Student: The target is thioredoxin: MVKHINQDEFEKEVLNEEGVVVVDFFATWCGPCKMLAPVLDEVQDEMKNVKIVKIDIDENSDKAYEYGVKNIPTIKIFKNGEEITTNVGFVPKNLLKEMIEKTL

The starting design is a 93-residue minibinder: EYIKITAFVEEDDEMNLEVEELGDGLIEIEVEGIGGFRMLTKASYVVSATQIKKKDRARLILTIERNVITIDAPRKKAERFFDRLVELMEKYQ

The predicted pose of the binder on its target:
């Protein structure tokens, strides 16, 4: 299961994490976000060299605002704390894996 | 079944990579360059938009209905296009 983080954990879990971190900005009411959840679980199981975390935008509105997240789901991929990739909308597993691989 | 479209926008400042709002959620996407195209669609039909940054260029991957569109473009043009498209997706979602 992909770890849920809050905005107080963001610096430690994402920005200070060495390597590639995939962040899913989601909300519990969001249908496409629910479709993305099992995709994230599968990718995390298949790719051991990436950290995947989720952050609820309703509970963490300051962080969502800071990163300009207005449409969900939004996936942002960080490498050594630097934001490299942004995806807005649902993404199937193969495309998500490709996005991650291009960041490695 | 998906239709794949691939385009490469050259470094020429005059090469268009634009999305224009035409009213009532209708948008026009114009991509000049190798494999370029024009597409009339609705903002609400855009399933996802991805931007992958790479130095002086970026790769855009758009899923619009059954079309998967990959656009390689100069970074600033790609960023401007991506920001505008996401704004339209948000407005008409």
């Amino acid at each position: 299961m992909v770890k849920h983080i809050n905005q107080d954990e963001f610096e430690k879990e994402v920005l200070n994490e060495e390597g590639v971190v995939v962040v899913d900005f989601f909300a519990t009411w969001c249908g496409p976000c629910k479709m993305l959840a099992p995709v994230l679980d599968e990718v995390q199981d298949e790719m051991k060299n990436v950290k995947i975390v989720k952050i609820d935008i309703d509970e963490n509105s300051d962080k969502a605002y800071e990163y300009g997240v207005k449409n969900i789901p939004t996936i942002k991929i960080f490498k050594n704390g630097e934001e490299i990739t942004t995806n807005v909308g649902f993404v199937p597993k193969n495309l998500l894996k490709e996005m991650i691989e291009k960041t490695l | 079944e998906y239709i794949k479209i691939t385009a490469f926008v050259e470094e020429d400042d005059e090469m268009n990579l634009e999305v224009e709002e035409l009213g009532d959620g209708l948008i026009e996407i114009e991509v000049e360059g190798i494999g370029g195209f024009r597409m009339l669609t609705k903002a609400s039909y855009v399933v996802s938009a991805t931007q992958i940054k790479k130095k002086d260029r970026a790769r855009l991957i758009l899923t619009i209905e059954r079309n998967v569109i990959t656009i390689d473009a100069p970074r600033k043009k790609a960023e401007r296009f991506f920001d505008r498209l996401v704004e339209l997706m948000e407005k008409y979602q």

How does it sit?

Tutor: All structures and outcomes here are computed rather than measured, so real binding may differ. The binder's fifth strand pairs with a target strand: A49, Q51 and K53 make backbone hydrogen bonds to target V88, T86 and I84. Binder T50 and I52 add side-chain packing, while the binder's first helix lies against target T86, V88 and K70.

Student: Binder F82, in that helix, rests on target T86. Would F82→L mature affinity?

Tutor: No, it erodes predicted affinity. No reliable binding arrangement emerges, perhaps because leucine cannot cover the target strand as the broad ring does.

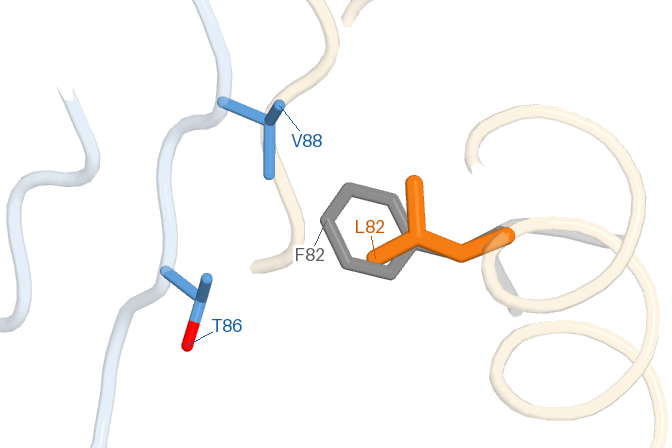
F82→L near target T86 and V88, with the old side chain gray, the new one orange and target residues blue. Each close-up shows one of several predicted models, with close polar atoms joined by dashes; the text goes by what most predictions agree on, which may be fewer bonds.

Student: Binder S48, on the pairing strand, touches target G89 and hydrogen-bonds to the F90 backbone. The S48→F variant and the start bind about equally: true or false?

Tutor: True, as modelled. Phenylalanine meets target P32, M35 and F90, with a backbone bond to F90, but the binder sits differently. The start remains the working design.

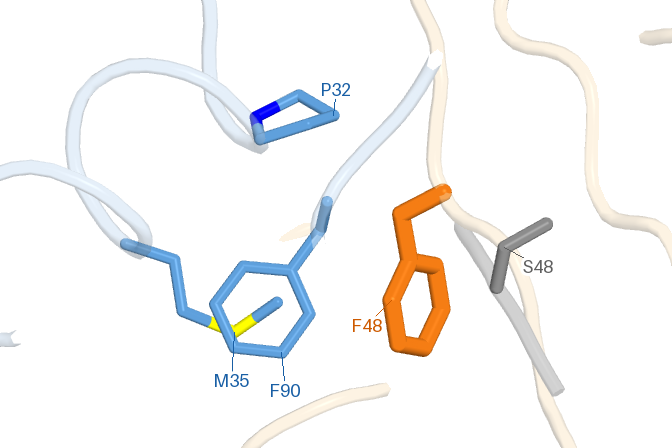
S48→F with target P32, M35 and F90, the old binder laid onto the new pose.

Student: Binder Q51 pairs with the backbone of target T86. If Q51→I were the only difference, would binding remain the same?

Tutor: No, predicted binding increases greatly, and this becomes the working design. Isoleucine keeps the backbone bond and packs against T86, while binder K53 gains packing with target I84. Its branched side chain favors strand geometry, which probably helps the pairing.

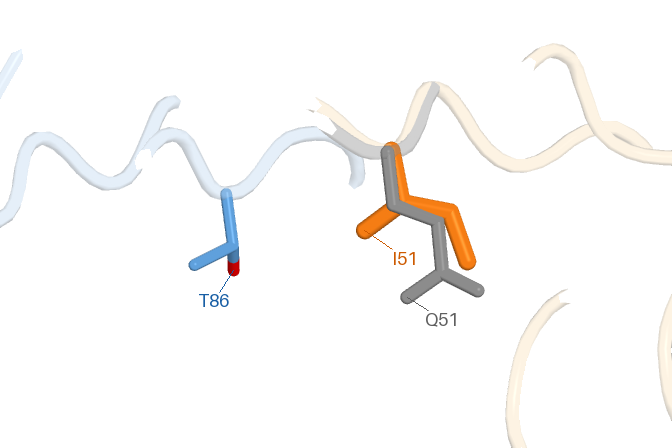
Q51→I beside target T86.

Student: Binder Q93, at the chain's end, now just brushes target N71. Q93→F would impair recognition. True?

Tutor: True, recognition is predicted to suffer. The ring finds no lasting contact, so it may simply leave hydrophobic surface exposed to water.

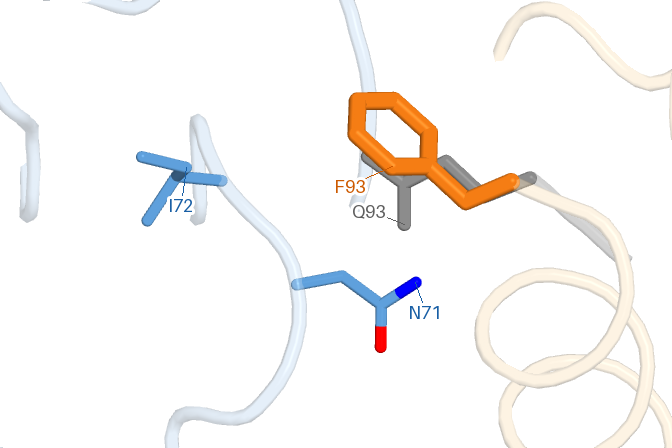
Q93→F near target N71 and I72.

Student: Binder S48 lies against target G89, and binder A49 pairs with target V88. Is S48→L/A49→M an upgrade?

Tutor: No, a large predicted downgrade, with no dependable placement on the target. Larger side chains may crowd the paired strands, though this variant alone cannot apportion the blame.

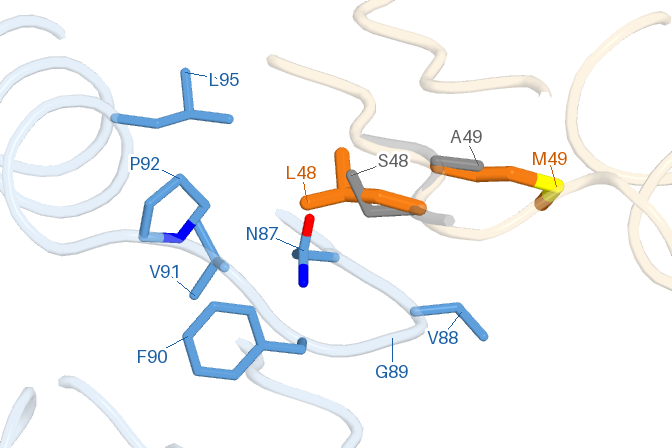
S48→L/A49→M with target V88, G89, F90 and their neighbors.

Student: Binder M89, in the helix, grazes target N71 and V88. Would M89→E count as affinity maturation?

Tutor: No, expected affinity falls sharply, and the binder's position becomes uncertain. A charge beside hydrophobic V88 is probably costly, because glutamate prefers to stay surrounded by water.

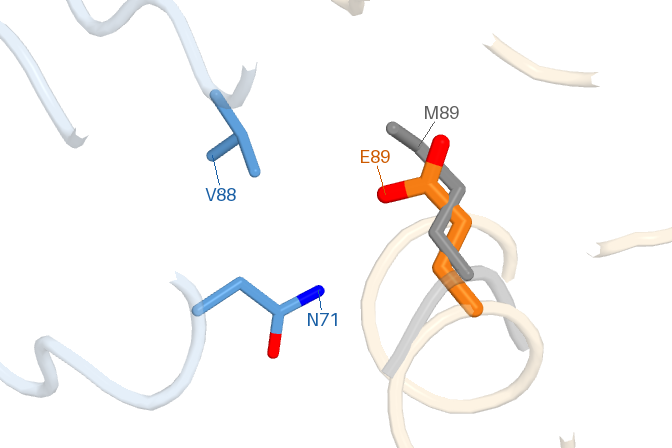
M89→E near target N71 and V88.

Student: Binder K54, in a loop, hydrogen-bonds to the backbone of target K102. Suppose I claim that K54→R binds about as well as the working design.

Tutor: The prediction agrees. Arginine holds no steady contact, suggesting that the loop's hydrogen bond contributes little. K54 stays.

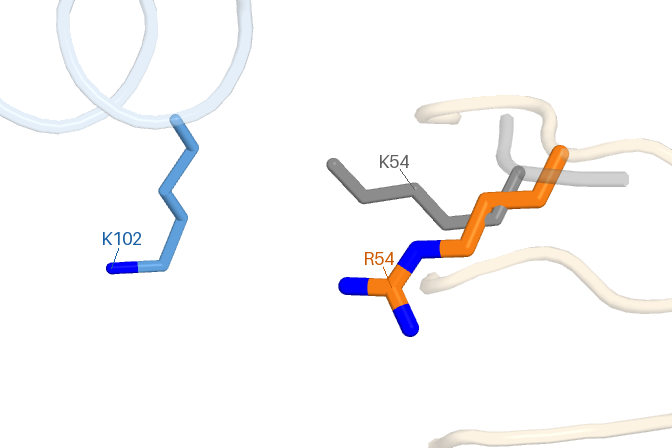
K54→R near target K102.

Student: Back to binder F82, against target T86. With only F82→Y, would binding stay the same?

Tutor: No, it is expected to decrease. Tyrosine still packs there and adds a hydrogen bond to the T86 backbone, so the contacts don't explain the loss. Possibly that bond fails to repay stripping water from the hydroxyl.

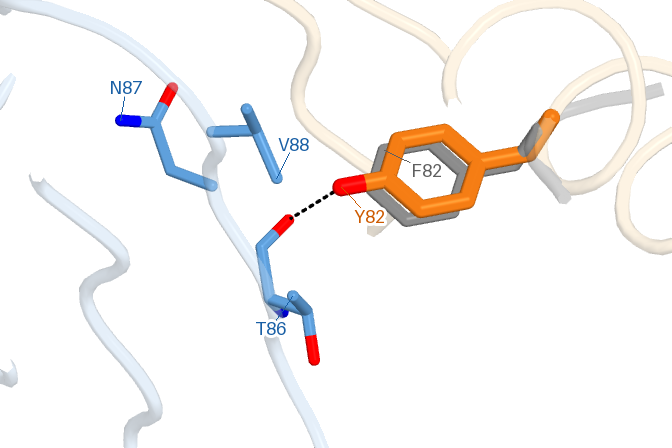
F82→Y with target T86, N87 and V88.

Student: Binder T50, mid-strand, hydrogen-bonds to target N87 and nestles against N87 and M99. Is it true that T50→R would impair recognition?

Tutor: True, and severely in the prediction. No convincing complex forms. A long, charged side chain probably cannot fit where compact threonine offers both a hydroxyl and a methyl group.

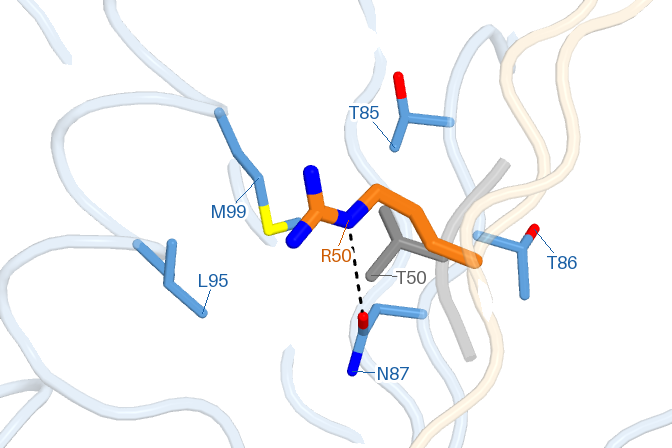
T50→R amid target residues including N87, L95 and M99.

Student: Binder V47 skims target V88, G89 and F90, while E90 in the binder's helix leans on target K70. Is V47→Q/E90→I an upgrade?

Tutor: No, a predicted downgrade. Glutamine keeps the same faint contacts, and isoleucine reaches both K70 and N71. Those contacts don't account for the decline, and either substitution could be responsible.

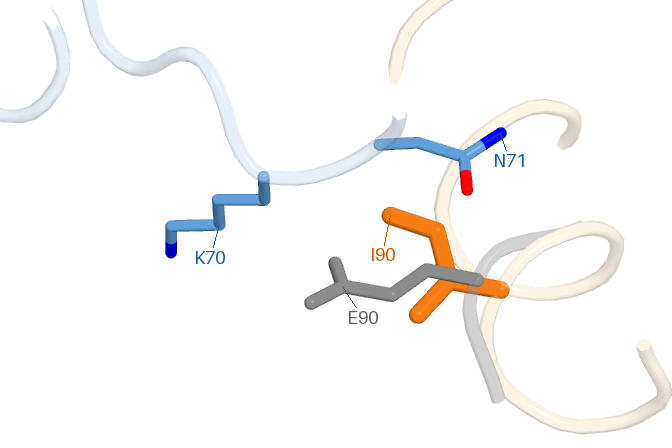
E90→I beside target K70 and N71.

Student: Binder E90 still rests on target K70, then. Would E90→L mature affinity?

Tutor: Yes, computed affinity improves, and the working design takes it. Leucine lies against target K70 and N71, plausibly suiting the hydrocarbon stretch of the lysine. Isoleucine reaches the same residues, but it is less comfortable in helices and comes paired with V47→Q, which clouds the comparison.

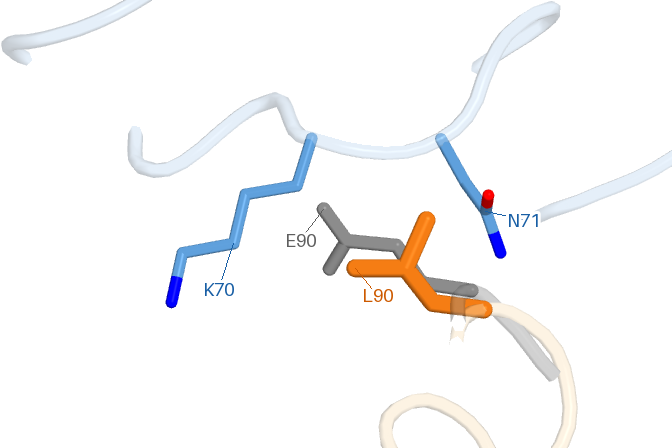
E90→L beside target K70 and N71.

Student: Binder T50 retains its bond to target N87 and its contact with M99. T50→W and the working design bind about equally: true or false?

Tutor: False; the variant is predicted to bind far worse, and it has no trustworthy pose. With arginine and tryptophan both failing, limited room is the likely explanation.

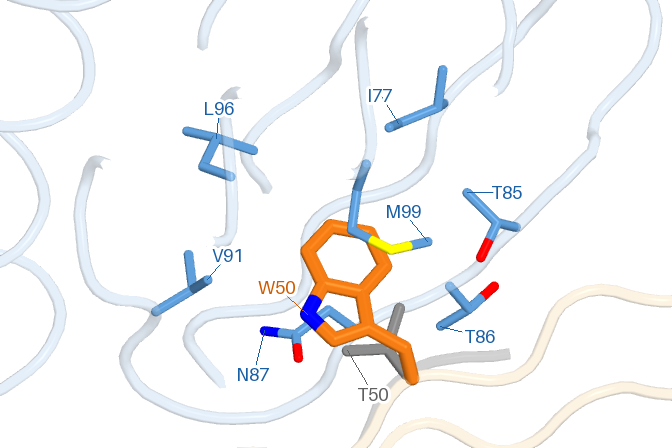
T50→W amid target residues including T85, N87 and M99.

Student: Binder T63, on the sixth strand, lightly touches target L95, and binder V68, on the seventh, has no stable target contact. Would T63→L/V68→I leave binding unchanged?

Tutor: No, modelled binding increases, and both substitutions carry forward. L63 packs against target P92, while I68 still lacks a steady partner. The new hydrophobic contact is a plausible cause, but I68 could help within the binder's fold.

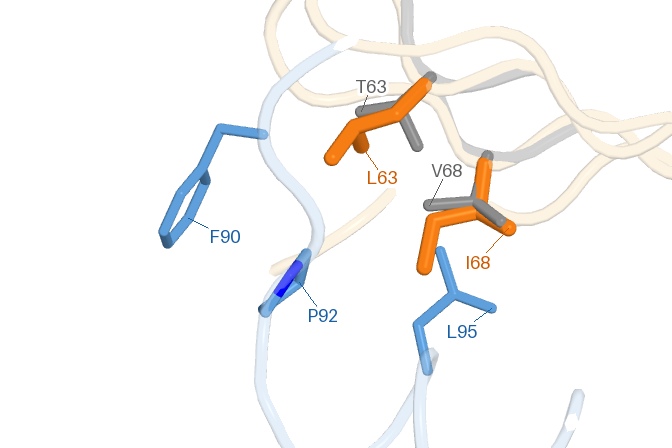
T63→L/V68→I with target F90, P92 and L95.

Student: Binder A49 bonds to target V88 through its backbone. I'd say A49→Q impairs recognition. True?

Tutor: True, the predicted damage is large, and no clear docking remains. Glutamine has the same backbone, so its bigger, polar side chain presumably keeps the strands from closing together.

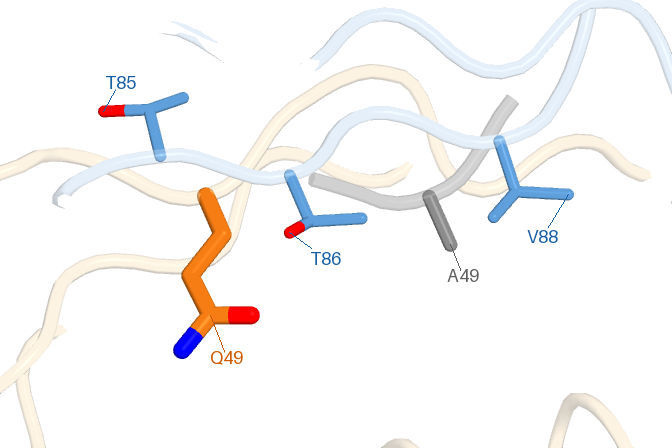
A49→Q with target T85, T86 and V88, the variant laid onto the earlier design's pose.

Student: Binder S48 sits against target G89. Is S48→L alone an upgrade?

Tutor: No, a steep downgrade in predicted binding. Leucine touches target G89, V91 and L95, and binder I51 picks up packing with target T86. However, binder I61 and L63 lose their packing on target L95 and P92. Bulk here seems to displace the neighboring strand; phenylalanine breaks even, but in a different pose.

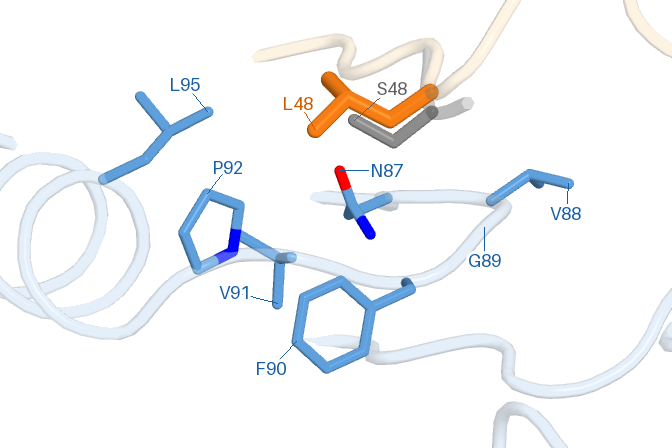
S48→L amid target residues including G89, V91, P92 and L95.

Student: Binder L63 covers target P92, and binder M89 grazes target N71 and V88. Would L63→V/M89→V be affinity-maturing?

Tutor: No, it erodes expected affinity badly. V63 only brushes target L95, and V89 only brushes target N71. Both shorter side chains seem to fall short of their partners, though their effects cannot be separated.

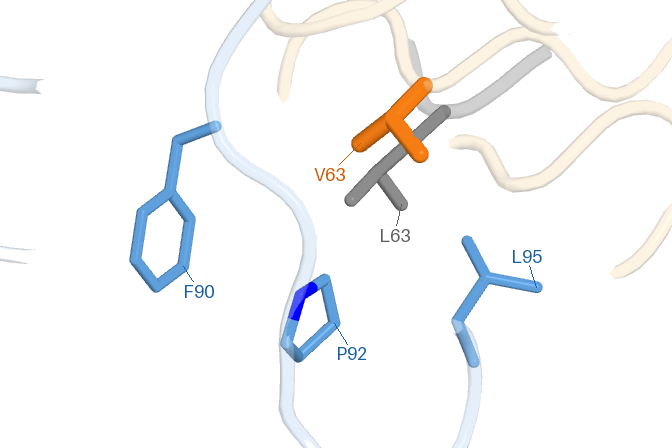
L63→V with target F90, P92 and L95.

Student: Binder R59, on the sixth strand, lies against K102 in a target helix, putting two positive charges close together. R59→I binds about as well as the working design: true or false?

Tutor: False; it is predicted to bind better and is kept. Isoleucine still packs against K102, as binder I61 now does too, and binder K54 regains its bond to that residue's backbone. Removing the repulsion probably lets this region settle.

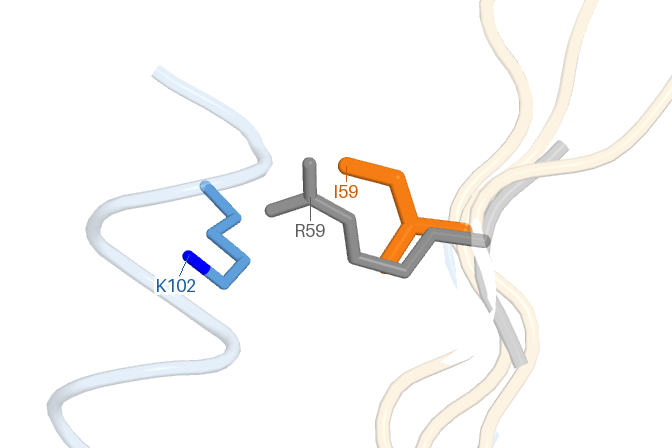
R59→I beside target K102.

Student: Which design comes out best overall?

Tutor: The one carrying Q51→I/R59→I/T63→L/V68→I/E90→L. It is predicted to bind far better than the start, with a confidently modelled interface.

Its sequence is: EYIKITAFVEEDDEMNLEVEELGDGLIEIEVEGIGGFRMLTKASYVVSATIIKKKDRAILILLIERNIITIDAPRKKAERFFDRLVELMLKYQ

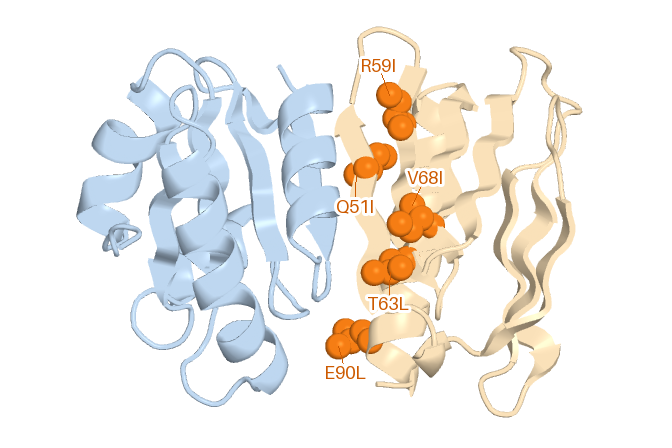
The whole final complex, with the target pale blue, the binder pale orange and side chains that differ from the start as orange spheres.

Student: So what does this target want from a binder?

Tutor: The predictions favor a paired strand, with binder V47, A49, I51 and K53 bonding to the backbones of target F90, V88, T86 and I84. In this pose they favor small residues at 48 and 49, threonine at 50 against target N87 and M99, and strand-friendly isoleucine at 51.

On either side, they favor hydrophobic packing. Binder I59, I61 and L63 cover target K102, L95 and P92, while binder F82, V86 and L90 meet target T86, V88, K70 and N71. Phenylalanine does better at 82 than leucine or tyrosine.

They argue against bulk at binder positions 48 to 50, a negative charge at 89, a positive charge at 59, shortening 63 and 89 together, and a partnerless aromatic ring at 93.